User: What chemical problem does this site on the CRAL-TRIO domain-containing protein from a Marinimicrobia bacterium pose for a minibinder?

Target: MFAEFNIDNFPIVIVTFSESIHYEEEFNQFLVYWLTLYNNKDDFSFIFDTRNMKNIPFKYAIKMTLFIKSLRKQPYHYLQKSLILVNDNTIKRLLDFVFTLQSPVAPVYLWLTEEDNKDILIETINQVTRVNLYENMIYIKPNSSLIPFL

Starting binder: DEEEEEEKVSKEEQKLLDFLEAFGLDEFVDDDDDDDDDDDDVKEFLELVFQKIKKSGISKESAKKILKMLKKIFGKKKGVRGLLNKYLKEFE

Co-folded model of the target and the binder:
């Protein structure tokens, strides 16, 4: 399983990624699960823990870019913000590439961290704003306000 | 003269150039045993890149550099190569 979704702390959804994608179906299941969160019609935020990811084929960056484009065309989305945990520059550069081509639909905070305490991660995503960034954190601006309150 | 034109590369376009240099040759040289939908995804992706280049205001030389790198990465497929050649002609 490429992505494991943990909804125990809803509206904070924690997604933990495995080291690699062995089958394209694993990536597709990640996107399908993302879309199923919209069926709840409740606002939510993501913590994406990418720190185990290595050597992701570039075709998945393409697929992610196009997925974000498709999300932008939705008449409505519930995602308020995302906190993305990274531990090196490779995944950060991949994400920078994706977001350069297709800005996120909601604010994104990239955080270079070794923090593993779930309560601290949840507190962090609840506290971060564009002007209140933690050390080693980068704000990525959404291109349009699909959620008027962000 | 070429050094002066590099001063005009936007920070966003430099990120794209850096990424393509880091990933371009090794990650995309694989066999073509995927579905035909990969060609459509690649073409849609390349259209996004092309529109970003046109909106960015970067120099013609930087635009050509990016498109030539994309051609190295994706140009094994005849339809994709033709599209990239069309894009390159817009900067000549």
């Amino acid at each position: 399983m490429f992505a494991e979704f943990n909804i125990d702390n809803f509206p904070i959804v924690i997604v933990t990624f495995s080291e690699s994608i062995h089958y394209e179906e694993e990536f597709n299941q990640f996107l399908v699960y993302w879309l199923t969160l919209y069926n709840n019609k409740d606002d939510f935020s993501f913590i994406f823990d990418t720190r185990n990811m290595k050597n992701i084929p570039f075709k998945y960056a393409i697929k992610m870019t196009l997925f974000i484009k498709s999300l932008r065309k939705q008449p409505y989305h519930y995602l308020q913000k995302s906190l993305i945990l990274v531990n090196d520059n490779t995944i950060k550069r991949l994400l920078d590439f994706v977001f350069t081509l297709q800005s996120p639909v909601a604010p994104v905070y990239l955080w270079l961290t070794e923090e593993d305490n779930k309560d601290i991660l949840i507190e962090t995503i609840n506290q971060v704003t564009r002007v209140n960034l933690y050390e080693n954190m980068i704000y990525i601006k959404p291109n349009s306000s699909l959620i008027p309150f962000l | 003269d070429e050094e002066e034109e590099e001063e005009k590369v936007s920070k966003e376009e430099q990120k794209l150039l850096d990424f393509l240099e880091a990933f371009g040759l090794d990650e995309f040289v694989d066999d073509d045993d995927d579905d035909d939908d990969d060609d459509d995804d690649v073409k849609e992706f390349l259209e996004l890149v092309f529109q970003k280049i046109k909106k960015s205001g970067i120099s013609k030389e930087s635009a050509k550099k990016i498109l030539k790198m994309l051609k190295k990465i994706f140009g094994k497929k005849k339809g994709v190569r033709g599209l990239l050649n069309k894009y390159l002609k817009e900067f000549e």

Advisor: The binder must cover a greasy, largely helical patch, including target Phe58, Ile62, Phe97 and Leu101, while accommodating charged neighbors such as Lys63 and Lys69. All structures and outcomes here come from computer prediction, with nothing measured in a lab.

User: The first step puts valine in place of Phe45, which contacts target Phe58, Ile62, Phe97 and Leu101, and proline in place of Lys78, which has no stable contact. What happens?

Advisor: It ranks worse than the starting design, our baseline, and has no reliable pose. Valine may underfill the patch, or proline may disrupt its helix.

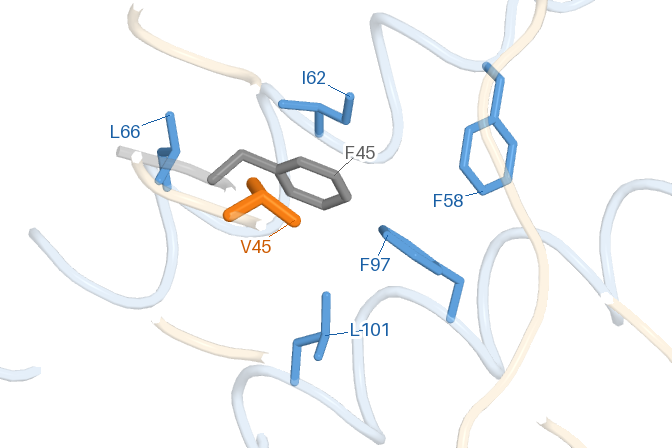
Valine (orange) in place of Phe45 (gray), with target Phe58, Ile62, Phe97 and Leu101 (blue). Only one of the repeated predictions is pictured each time, with dashes for its possible hydrogen bonds; the text counts only contacts that most of the models share.

User: What about tryptophan in place of both Phe45 and Phe74, which share target Phe58 and Ile62?

Advisor: Predicted binding is reduced, and the pose is uncertain. Two larger rings may crowd each other, though either alone could be responsible.

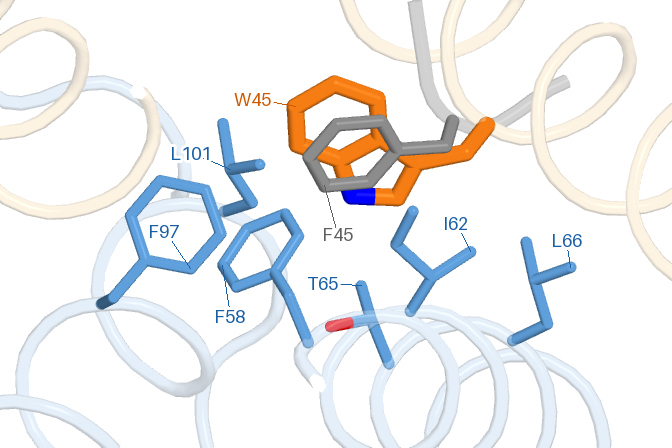
Tryptophan in place of Phe45, with target Phe58, Ile62 and Phe97.

User: And arginine in place of Phe45, with glutamate in place of Asp41, which salt-bridges target Lys63 and touches Leu66?

Advisor: The pair ranks worse, with no dependable placement. Burying arginine's charge among hydrophobic residues is a plausible cost.

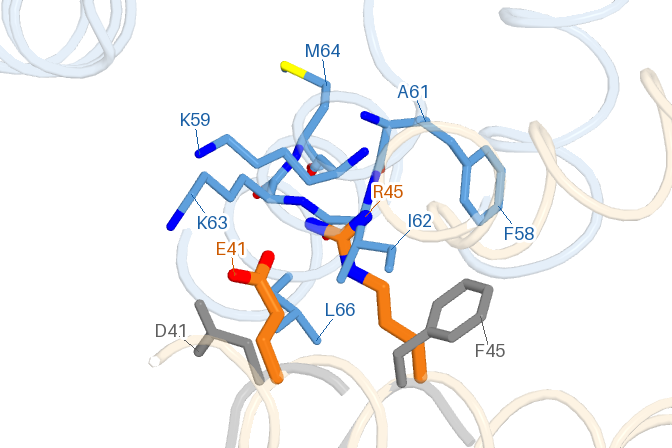
Arginine in place of Phe45 and glutamate in place of Asp41, overlaid on the earlier pose near target Ile62 and Lys63.

User: Ala22 has no lasting target contact. What does valine in its place do?

Advisor: Predicted binding is unchanged. Valine only grazes target Arg93, probably too lightly to matter.

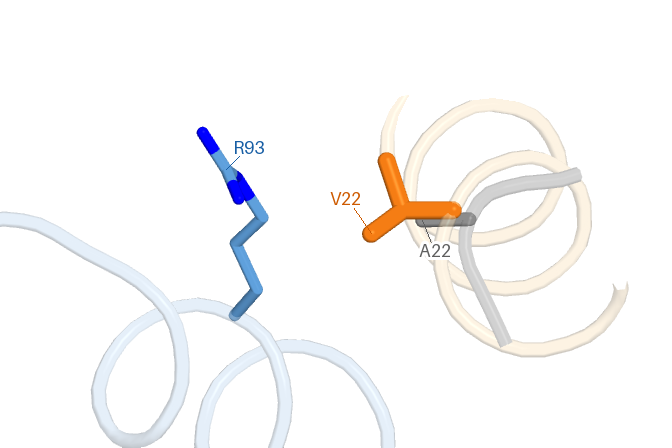
Valine in place of Ala22, with target Arg93.

User: How about glutamate in place of Asp41 alone, beside target Lys63 and Leu66?

Advisor: It ranks about level. Glutamate keeps both contacts and adds packing against Lys63, but binder Asp38 loses its bridge to that lysine, perhaps cancelling any gain.

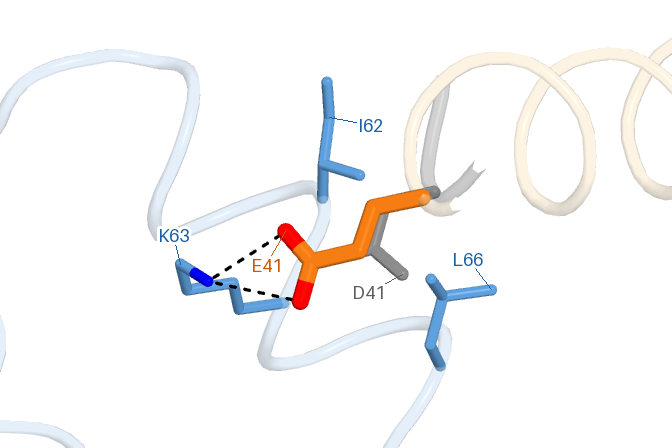
Glutamate in place of Asp41, with target Lys63 and Leu66.

User: And tyrosine in place of Glu27, which makes no steady contact?

Advisor: Predicted affinity holds steady. Tyrosine finds no partner either, although the pose shifts and binder Phe19 and Phe45 leave target Phe58.

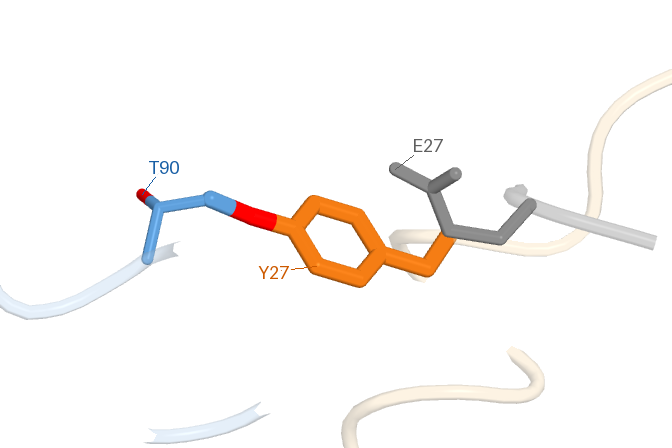
Tyrosine in place of Glu27, with target Thr90 and the old binder overlaid on the new pose.

User: What about serine in place of Glu27, plus glutamate in place of Asp38, which bridges target Lys63 but lies near like-charged Glu24?

Advisor: The ranking stays much the same. Serine meets target Phe58, while Glu38 just brushes Lys59. Losing both an attraction and a repulsion may even out.

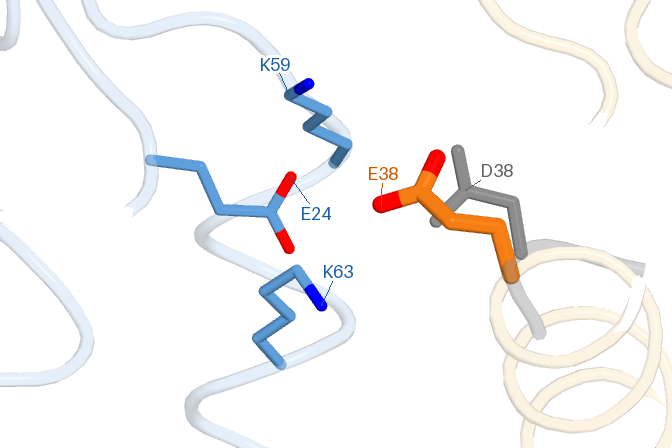
Glutamate in place of Asp38, with target Glu24, Lys59 and Lys63.

User: Next comes isoleucine in place of Lys15, which skims target Thr100, and glutamate in place of Gly82, which has no regular partner.

Advisor: Predicted affinity increases, and both mutations enter the baseline. Ile15 rests against target Asp96, binder Glu12 and Leu16 gain Thr100, and binder Leu20 gains Phe97. Isoleucine may seat the first helix better, while Glu82, still without contact, may steady its own helix. Their contributions cannot be separated.

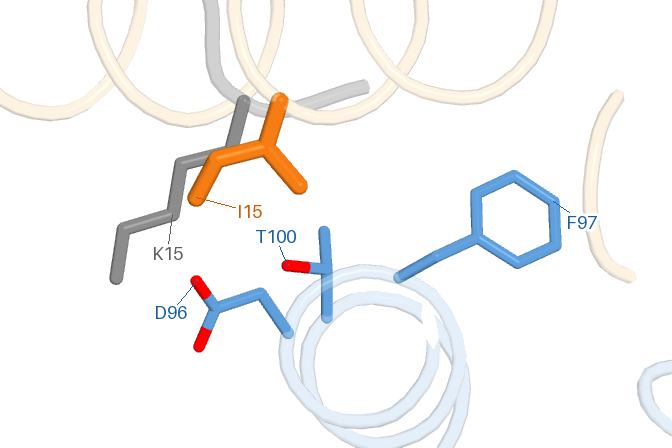
Isoleucine in place of Lys15, with target Asp96, Phe97 and Thr100.

User: Leu48 lies against target Lys69, and Leu70 has no steady contact. What if glutamate takes the place of each?

Advisor: The design ranks far worse and has no trustworthy pose. Despite the nearby lysine, charge may spoil packing at position 48, or destabilize the binder's fold at 70.

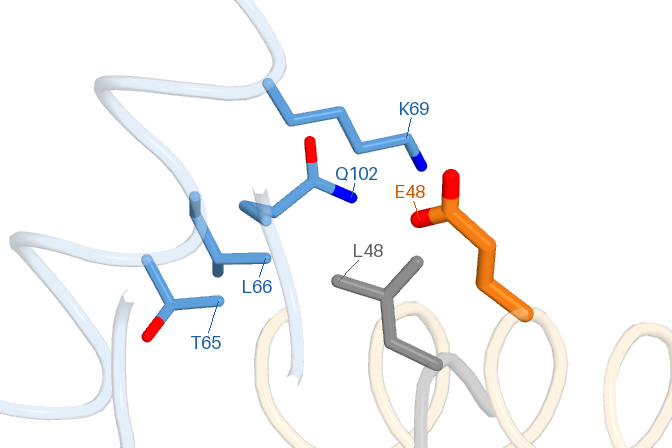
Glutamate in place of Leu48, overlaid on the earlier pose near target Thr65 and Lys69.

User: On this baseline, how does glutamate in place of Asp41 fare, where aspartate contacts target Lys63 and Leu66?

Advisor: Here predicted binding is improved, and the mutation is carried forward. The partners are the same, so contacts don't explain the gain. The longer side chain may suit this background better.

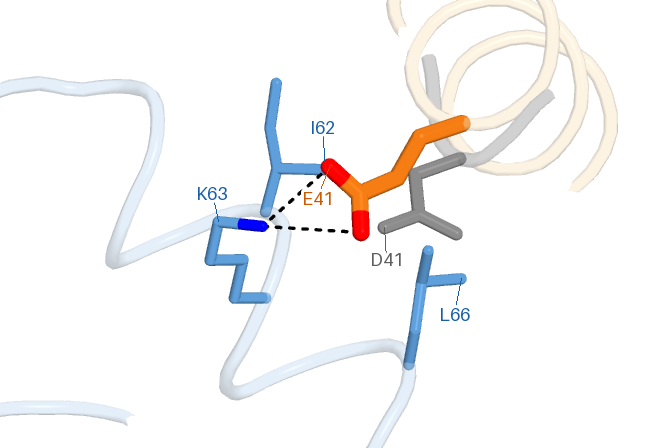
Glutamate in place of Asp41, with target Ile62, Lys63 and Leu66.

User: Phe19 touches target Phe58, Arg93, Leu94 and Phe97, while Glu44 touches Leu66 and bridges Lys69. What about leucine in place of Phe19 and tyrosine in place of Glu44?

Advisor: Predicted affinity decreases sharply, and the pose becomes unreliable. Losing the ring, the salt bridge or both could account for it.

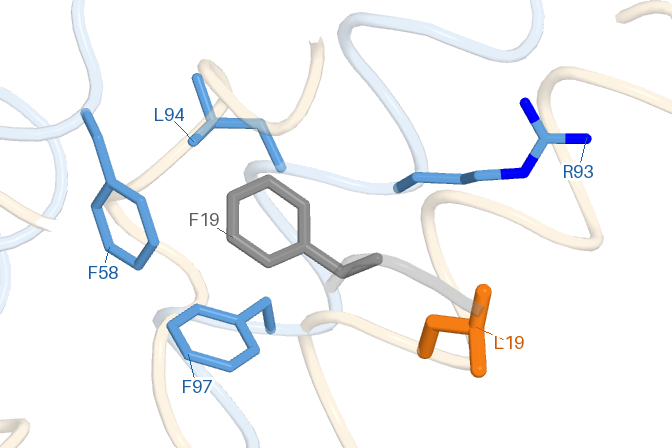
Leucine in place of Phe19, overlaid on the earlier pose near target Phe58, Leu94 and Phe97.

User: And valine alone in place of Phe45, which now touches target Thr65 as well as its hydrophobic partners?

Advisor: It ranks much worse, with no convincing pose. This isolates position 45, where valine seems too short to span the patch as phenylalanine does.

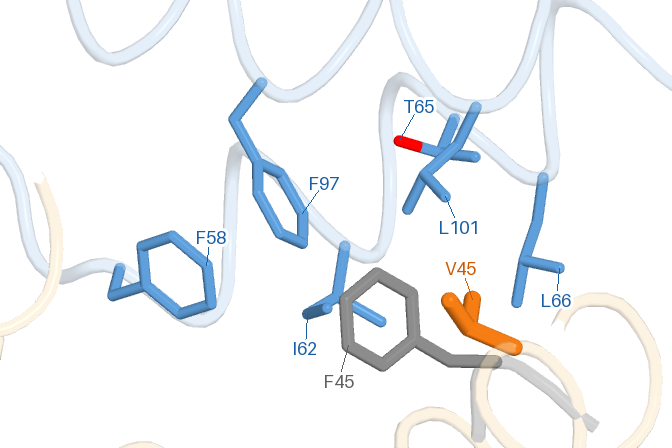
Valine in place of Phe45, with target Phe58, Ile62, Phe97 and Leu101.

User: What about tyrosine in place of Phe19, against target Leu94 and Phe97, with lysine in place of the noncontacting Leu70?

Advisor: Predicted binding is greatly reduced, leaving the placement in doubt. The hydroxyl may be buried without a partner, or lysine may disturb the binder's core.

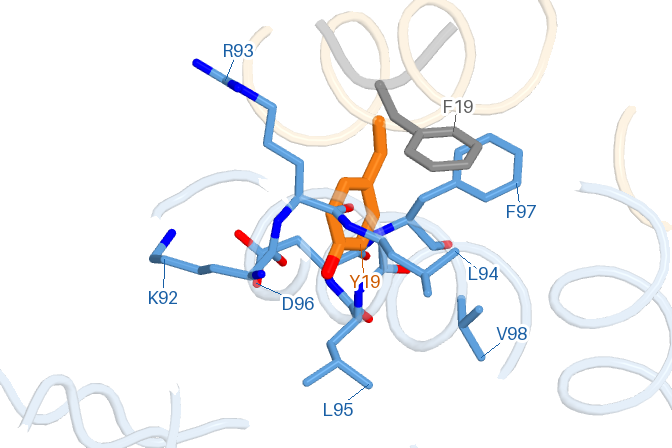
Tyrosine in place of Phe19, overlaid on the earlier pose near target Arg93, Leu94 and Phe97.

User: Ile15 rests on target Asp96. How does leucine in its place do?

Advisor: Predicted affinity decreases steeply. Leucine only skims target Thr100. Binder Phe23 gains Leu94, but binder Glu12, Leu16 and Leu20 lose Thr100, Leu101 and Phe58, respectively. Since these side chains are isomers, shape probably governs how the helix sits.

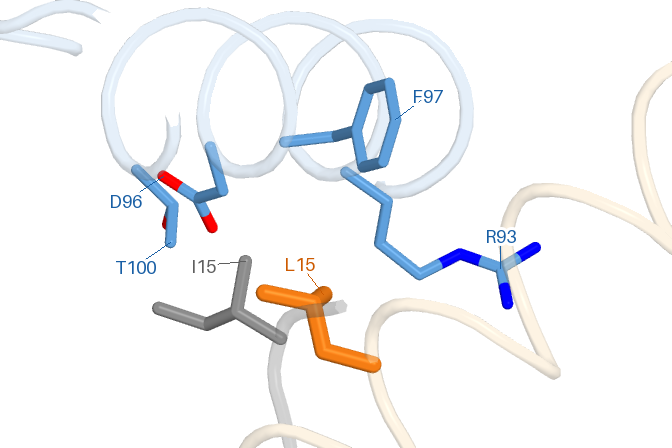
Leucine in place of Ile15, with target Asp96 and Thr100.

User: And isoleucine in place of Glu27, which still has no steady partner?

Advisor: That ranks far worse. Isoleucine makes no lasting contact, while binder Phe19 loses target Arg93 and binder Leu20 loses Phe97. The effect looks indirect, and its cause is unclear, since tyrosine and serine are tolerated on the earlier baseline.

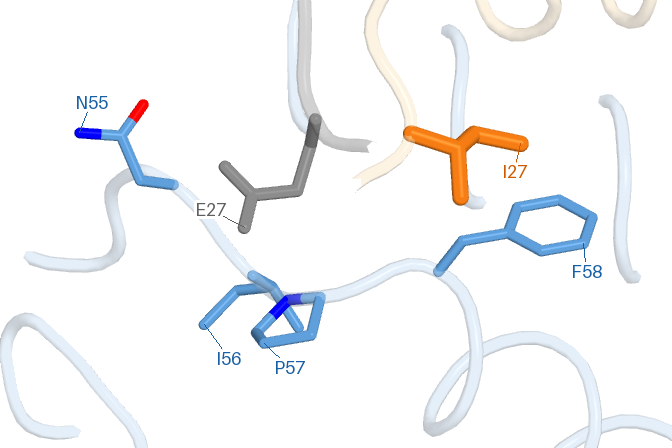
Isoleucine in place of Glu27, with target Ile56, Pro57 and Phe58.

User: What about isoleucine in place of Leu48, which touches target Lys69, and phenylalanine in place of Ile58, a binder loop residue without stable contact?

Advisor: This ranks better, and both mutations are kept. Ile48 packs against target Thr65 and Leu101, possibly extending the hydrophobic contact. Binder Phe58 gains no partner, but an indirect contribution remains possible.

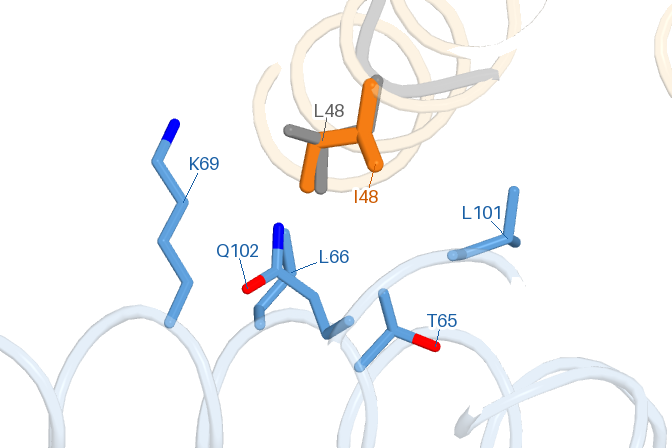
Isoleucine in place of Leu48, with target Thr65, Lys69 and Leu101.

User: Which design comes out best overall?

Advisor: That last one, carrying Ile15, Glu41, Ile48, Phe58 and Glu82. It ranks far better than the start, and its interface is confidently predicted.

Final binder: DEEEEEEKVSKEEQILLDFLEAFGLDEFVDDDDDDDDDDDEVKEFLEIVFQKIKKSGFSKESAKKILKMLKKIFGKKKGVRELLNKYLKEFE

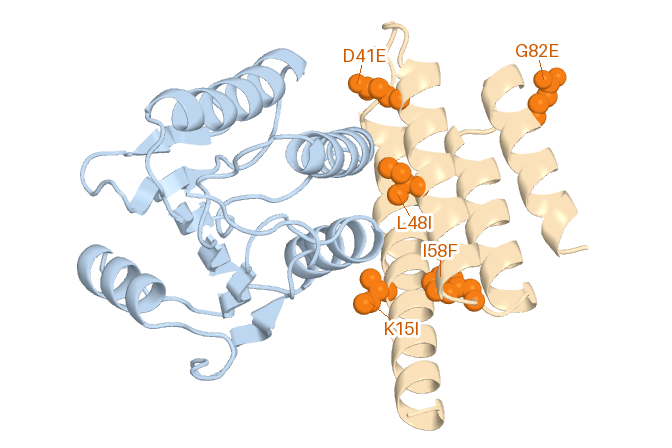
The final complex, with the target pale blue, the binder pale orange and mutated side chains as orange spheres.

User: So what does this target want from a binder?

Advisor: The predictions favor a hydrophobic center with acidic edges. Binder Phe45 spans target Phe58, Ile62, Phe97 and Leu101, supported by binder Leu16, Phe19, Leu20, Phe23, Val49 and Phe74. Isoleucine is favored at binder position 15 and, less certainly, at 48. At the rim, binder Glu41 and Glu44 pair with target Lys63 and Lys69.

The clearest things to avoid are valine at binder position 45, leucine at 15 and isoleucine at 27. The predictions also disfavor tryptophan or arginine at 45, replacing Phe19 or Glu44, and charge at 48 or 70, although that evidence comes only from paired mutations.